User: The target is the HTH gntR-type domain-containing protein from Dethiosulfatarculus sandiegensis.

Target sequence: MKKPSLTERAYEEIKKRIIHFQLKPGTRLKLDELAQALGMSQTPIREALNKLEQEQLVERPAKKGFTVKALTIQEIEDIYDFRIALEVLAAEQAARRITSKDLDKLETIQRRIPQKQAQGEKNEVLRLSQEFHAVIMNASGNQLLAETGQRLLERIWMLQNINLLTSDHLTDAHREHSTIVEALRKRDPEKVSTLMRQHLILAKKFIVARLNNQDDFLSTFIYGSDFGTI

Starting minibinder: SEEERRRRARELIRRILQLMQDLVDNPDEWDKPEGKRKFDEAVRLLGELLRVLGVSPEEARRRVFDFRNFMYVFLFARNR

A model of the two together, with the target as the first chain:
Amino acid sequence: MKKPSLTERAYEEIKKRIIHFQLKPGTRLKLDELAQALGMSQTPIREALNKLEQEQLVERPAKKGFTVKALTIQEIEDIYDFRIALEVLAAEQAARRITSKDLDKLETIQRRIPQKQAQGEKNEVLRLSQEFHAVIMNASGNQLLAETGQRLLERIWMLQNINLLTSDHLTDAHREHSTIVEALRKRDPEKVSTLMRQHLILAKKFIVARLNNQDDFLSTFIYGSDFGTI
Amino acid sequence: SEEERRRRARELIRRILQLMQDLVDNPDEWDKPEGKRKFDEAVRLLGELLRVLGVSPEEARRRVFDFRNFMYVFLFARNR
Repeated sequence: MKKPSLTERAYEEIKKRIIHFQLKPGTRLKLDELAQALGMSQTPIREALNKLEQEQLVERPAKKGFTVKALTIQEIEDIYDFRIALEVLAAEQAARRITSKDLDKLETIQRRIPQKQAQGEKNEVLRLSQEFHAVIMNASGNQLLAETGQRLLERIWMLQNINLLTSDHLTDAHREHSTIVEALRKRDPEKVSTLMRQHLILAKKFIVARLNNQDDFLSTFIYGSDFGTI
Repeated sequence: SEEERRRRARELIRRILQLMQDLVDNPDEWDKPEGKRKFDEAVRLLGELLRVLGVSPEEARRRVFDFRNFMYVFLFARNR
């Protein structure tokens, strides 16, 4: 196994902090502060930030240096439309190609999500939810699709955290995932394609609605109060 | 009284929404002291609102933490 270079270590650590919201959208990424935090010189940090910029997790607005990429509603809609195109095709192909090993992995994910949710392990629920989509994309047999789709999932990691804050949505999404697994088990490409498309359209609609209306956004954080809706 | 509690909650919600709208309307102020004060005030008012609504301190801290983090997502989504 090859030892990771300093650039590779910086890349993975900075990416992890972005994905896990330790470096928030719009945050300026100062080379000296990151170098000190990671115990490295600025050169591997700059190289890592350039790679993250190429992957659109980091941007470099004019006169502001590197910042954590912040998504507009239009960019979110575009990413979801691209997800639909990729994941619907992947689901169709996976229905013909998926192994019993991969199906067992999907079933395990579906059993673990409610358990982790009950334990309050929000980051693990999110990881499992993304792994569900990754297993299907890998099962398509299309490596370019799987790699491209994985990068899209990484760009929207924070948005999936919003999905987890609303218990009704989480329950609905989990049920939708279960119907997809059943259709994959039956090897029904048309059914899987339809279910995946519906699932992603609903996910897009939910996140856009939450971000396009400040009443809906704020209600996310007061939902489930003992006093109910005001 | 319960009526006073509901009235206070509505007032807090209105104030938070106004601060959020002010931030949305003034993106060039986000890095300036005035924008920071509005952001921090909205976060503080959510904490007060959750207390008025009887949310436990532990749960309130969690929701306030999430709100502060997702406020960046909301603000940039609306104005970029």

Model: All the structures and outcomes that follow are computed predictions, plausible but unverified by measurement.

User: The first trial is N79Q, at a binder loop residue with no steady target contact. What is the expected affinity change?

Model: An increase. Q79 only grazes the target's T72. Glutamine carries the same amide as asparagine on a longer arm, so the extra reach may help, though so faint a contact is a thin explanation. N79Q is carried forward.

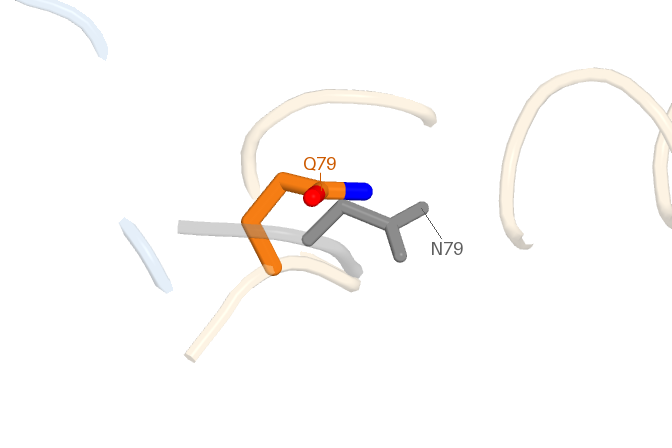
N79Q is shown with the old side chain gray and the new one orange; target residues, blue in these close-ups, are too distant to be drawn here. Only one of the repeated predictions is pictured each time, with dashes for its possible hydrogen bonds; the text follows the consensus of the predictions, so the two can differ.

User: The binder's K36, in helix 2, has no lasting contact with the target. What happens to predicted affinity when K36Q is introduced into the best design so far?

Model: Predicted affinity holds steady. Q36 also stays clear of the target, so the positive charge here probably matters little to the interface. K36 stays.

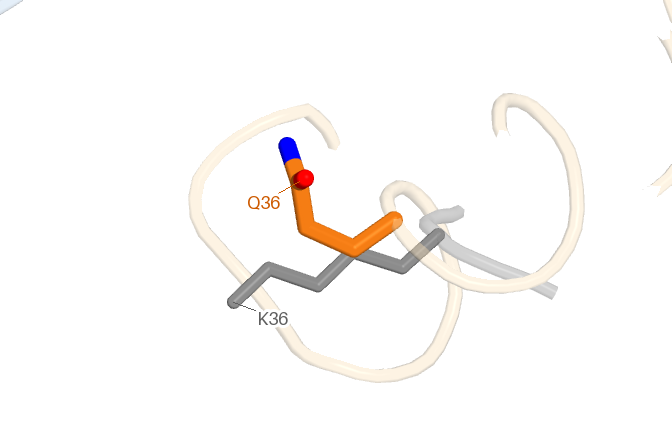
K36Q is shown, with no target residue near enough to draw.

User: L50, also in binder helix 2, lightly brushes the target's F221 and I222. Is L50M predicted to be favourable or unfavourable for binding?

Model: Unfavourable. M50 settles against the target's I222, while the binder's R63 gains a hydrogen bond to the backbone of target F221 and its Y72 meets target P25. However, binder I13 loses target I222, and binder F67 loses target L218. The longer methionine may disturb the packing of its neighbours. L50 is kept.

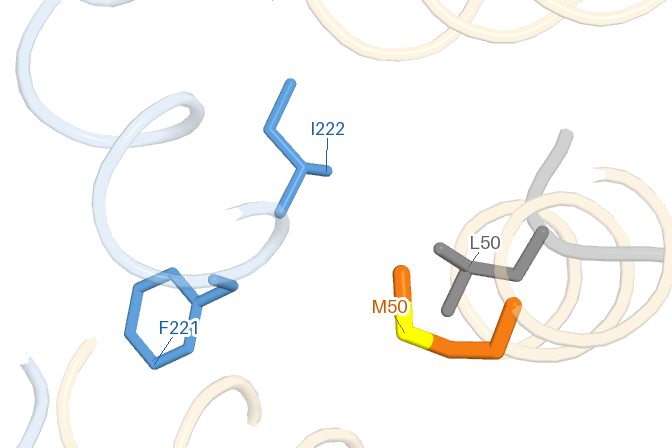
L50M is shown with the target's F221 and I222.

User: A77, in binder helix 3, rests against the target's L211 and makes a backbone-to-backbone hydrogen bond with its I73. Gain, loss or no change from A77Y?

Model: A large predicted loss. Y77 touches the target's L71, T72, I73, I76 and L211 and hydrogen bonds to the L71 backbone, but the backbone bond to I73 disappears. Alanine probably lets the two main chains approach closely, and the extra contacts of a bulky ring seem not to make up for disrupting that fit. A77 stays.

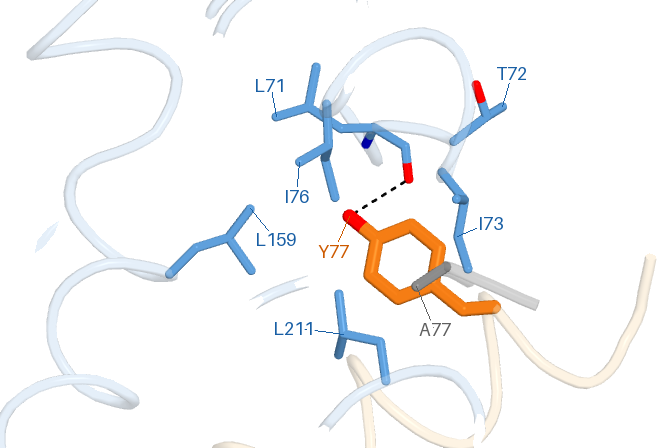
A77Y is shown among the target's L71, T72, I73, I76, L159 and L211.

User: R63, in binder helix 3, just skims the target's F221, I222 and Y223. Does R63I make the binder bind the target better?

Model: No, it is predicted to bind far worse. The variant cannot be placed reliably on the target, so its contacts are unknown. Arginine's light contacts do not explain so large a drop, although a branched hydrophobic residue may be a poor substitute for a long, charged one that favours helices. The mutation is dropped.

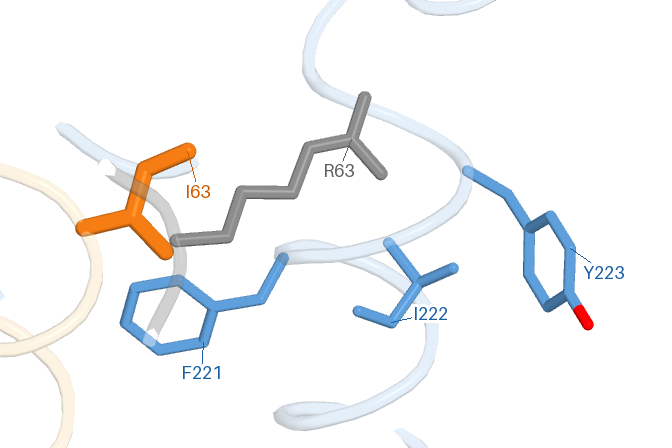
R63I is shown with the target's F221, I222 and Y223.

User: One turn along, the binder's F67 lies against the target's F217, L218 and F221. What is the expected affinity change for the F67L variant?

Model: A large decrease. Again, no trustworthy bound arrangement emerges. Leucine is still hydrophobic, which suggests that this patch needs the size or flat aromatic face of phenylalanine. F67 is retained.

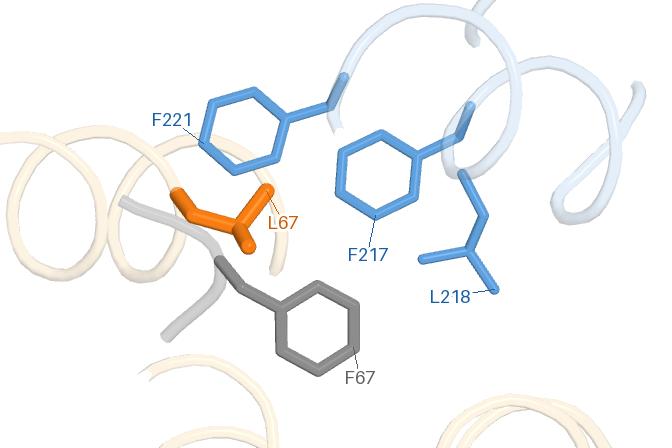
F67L is shown beside the target's F217, L218 and F221.

User: F70, in binder helix 3, contacts the target's F21, N161, I162, L165, F217 and F221. What happens to affinity when F70N is introduced?

Model: Affinity is predicted to hold steady. Of those partners, the small, polar N70 keeps only F217. At the target's Q214, the binder gains a backbone hydrogen bond through L17 and loses the hydrogen bond from Q21. The ring apparently contributes less overall than its broad contacts suggest. The best design so far is unchanged.

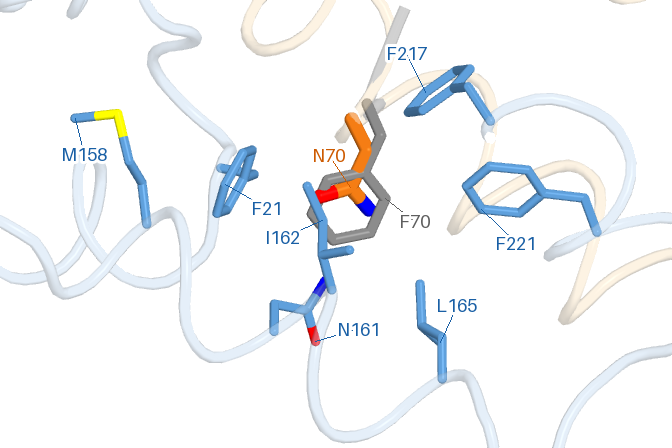
F70N is shown with the target's F21, M158, N161, I162, L165, F217 and F221.

User: V73, in the same binder helix, nestles against the target's F21, P25 and L211. Is V73P favourable or unfavourable for binding?

Model: Unfavourable, by prediction. P73 holds on to P25 alone. The binder's R78 gains a hydrogen bond to the backbone of target L211 but leaves target N212. Proline lacks the backbone NH that a helix uses for hydrogen bonding, so local distortion may add to the cost of the lost hydrophobic contacts. V73 stays.

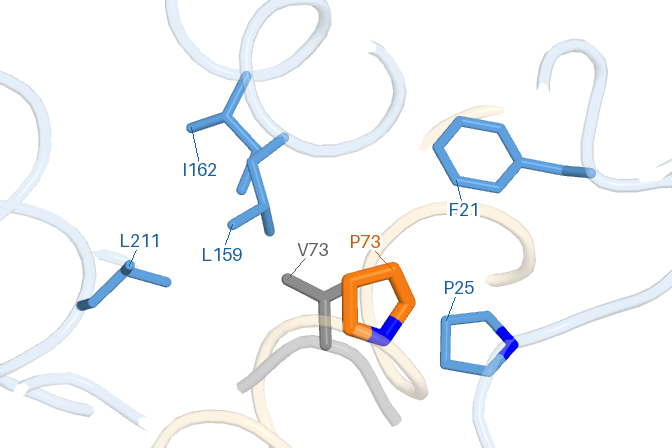
V73P is shown with the target's F21, P25, L159, I162 and L211.

User: Back to the binder's F70, which sits against the target's F21, N161, I162, L165, F217 and F221. Gain, loss or no change from F70L?

Model: A predicted gain. L70 keeps all those partners except L165. Binder R10 now reaches target I230, binder L46 meets target F221, and binder R63 hydrogen bonds to the F221 backbone. Binder I13 and F67 lose target I222 and L218 respectively, as they do with L50M, so those losses alone cannot decide the outcome.

Leucine may relieve crowding while still covering this largely hydrophobic surface, whereas asparagine would relieve it at the price of most of the packing. F70L joins N79Q in the best design so far.

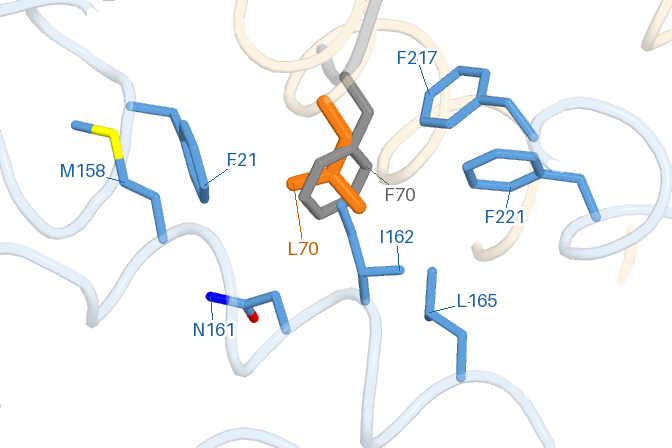
F70L is shown among the target's F21, M158, N161, I162, L165, F217 and F221.

User: R15, in binder helix 1, makes no consistent contact with the target. What is the expected affinity change for R15E?

Model: None to speak of. E15 finds no target partner either, which probably explains why even a charge reversal is tolerated. R15 remains.

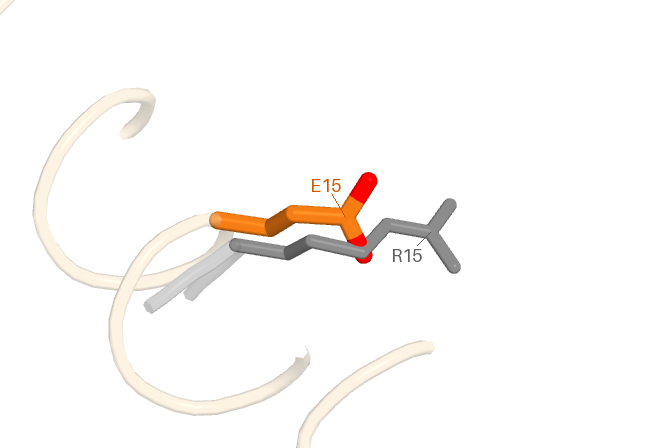
R15E is shown, with no target residue close enough to appear.

User: M20, also in binder helix 1, leans on the target's Q214 and F217. What happens to affinity with M20Y?

Model: Predicted affinity falls sharply. Y20 keeps F217 but loses Q214. The binder's L17, L70 and F74 also part from the target's D215, F217 and Q214 respectively, while its I13, L53 and F74 pick up the target's L218, I230 and F221. A rigid ring probably cannot fit where flexible methionine does, and so shifts the surrounding interface. M20 is kept.

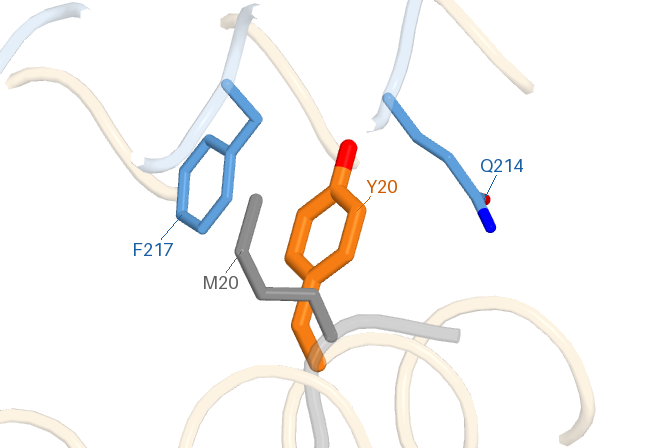
M20Y is shown with the target's Q214 and F217.

User: F74, in binder helix 3, presses against the target's L211, Q214 and F217. Is F74R favourable or unfavourable for binding?

Model: Strongly unfavourable in the prediction. R74 touches the same residues and adds a hydrogen bond to the L211 backbone. Binder M71 and A77 gain contact with target F217 and T72 respectively, but binder L70 loses target F21, and binder R78 loses both its contact with target N212 and its hydrogen bond to Q214. The likely costs are a charge placed between hydrophobic side chains and the disturbance of nearby R78. F74 stays.

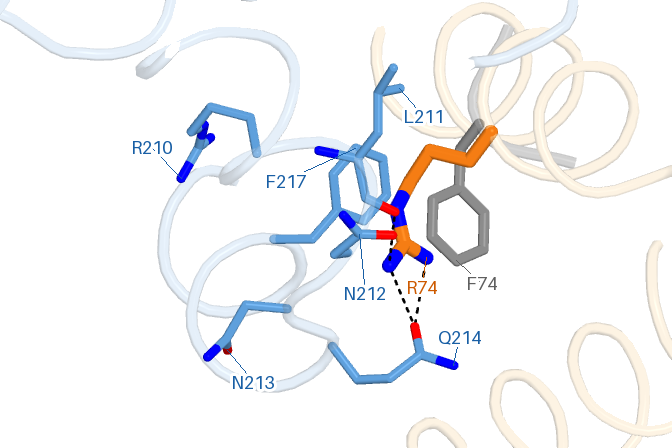
F74R is shown with the target's R210, L211, N212, N213, Q214 and F217.

User: That R78, at the end of binder helix 3, touches the target's N212 and hydrogen bonds to its Q214. Gain, loss or no change from R78H?

Model: No real change is predicted. H78 instead hydrogen bonds to the backbone of target L211. Binder Y72 gains target P25, while binder A77 loses L211. One polar interaction seems roughly to replace another, and the mutation is not adopted.

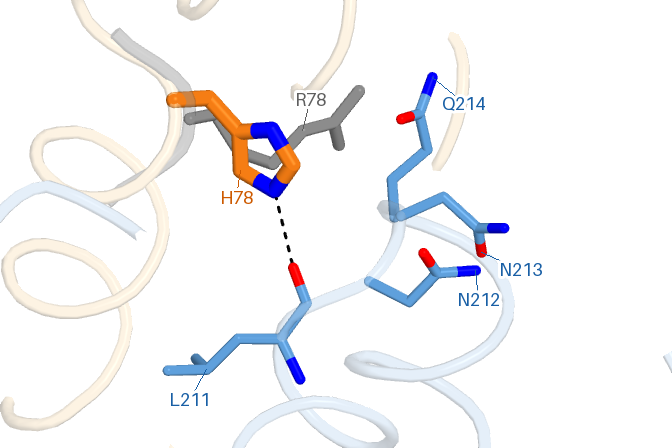
R78H is shown beside the target's L211, N212, N213 and Q214.

User: V55 sits in a binder loop without any stable target contact. Does V55M make the binder bind better?

Model: Yes, predicted binding goes up. M55 makes glancing contact with the target's S225, and binder R78 gains a hydrogen bond to the backbone of target N212. The longer side chain may help by reaching toward the target's C-terminal loop, though these small changes leave the cause uncertain. V55M is carried forward with N79Q and F70L.

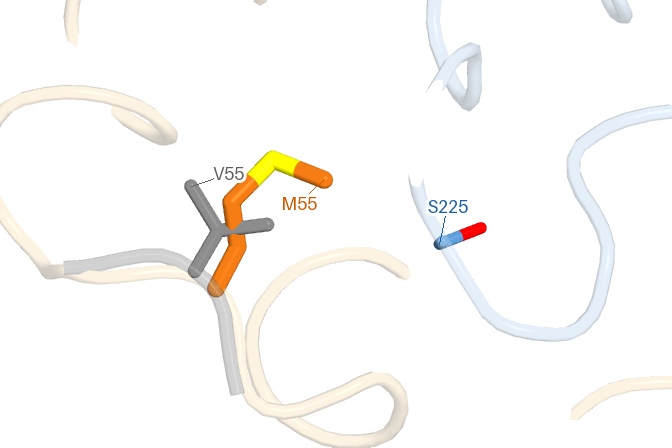
V55M is shown with the target's S225.

User: Q21, in binder helix 1, lies against the target's Q214 and hydrogen bonds to it. What is the expected affinity change for Q21E?

Model: None to speak of. E21 loses the hydrogen bond and scarcely reaches Q214. That bond is probably worth little, perhaps because water can satisfy the same polar groups. Q21 stays.

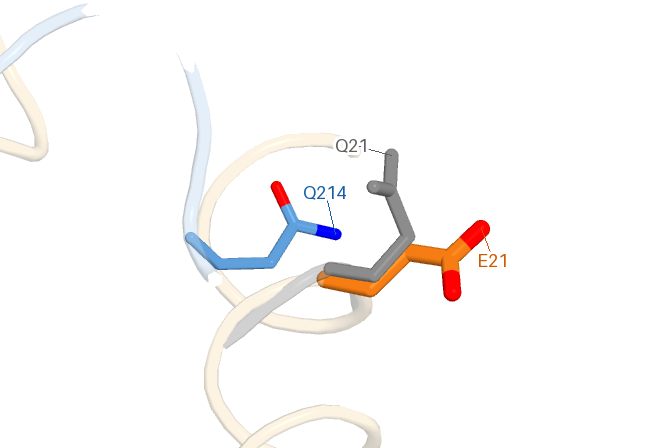
Q21E is shown with the target's Q214.

User: Which design comes out best overall?

Model: The one carrying V55M, F70L and N79Q. It is predicted to be far better than the starting design, and its interface is modelled with confidence.

Final sequence: SEEERRRRARELIRRILQLMQDLVDNPDEWDKPEGKRKFDEAVRLLGELLRVLGMSPEEARRRVFDFRNLMYVFLFARQR

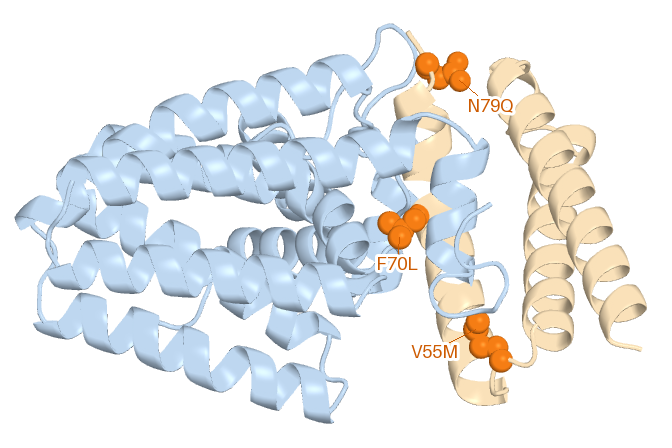
The whole final complex is shown with the target pale blue, the binder pale orange and the side chains that differ from the start as orange spheres.

User: What does this target want from a binder?

Model: The predictions favour a closely fitted hydrophobic face on binder helix 3, laid against the target's F21, I162, L211, F217 and F221. On the binder, that means phenylalanine at 67 and 74, leucine at 70, valine at 73 and a small alanine at 77, where the final design's backbone hydrogen bonds to the target's L71 and I73. They also favour keeping binder R63, which ends up bonded to the backbone of target F221 and Y223.

Support comes from the binder's flexible M20 against target Q214 and F217, and its L50 against target I222. In the binder's loops, the longer M55 and Q79 are preferred, for less clear reasons. Binder positions 15, 21, 36 and 78 tolerate the polar or charged substitutions tried.

The binder changes predicted to cost most are a bulky ring at 20 or 77, a positive charge at 74, leucine at 67 and isoleucine at 63. Proline at 73 and methionine at 50 are also best avoided.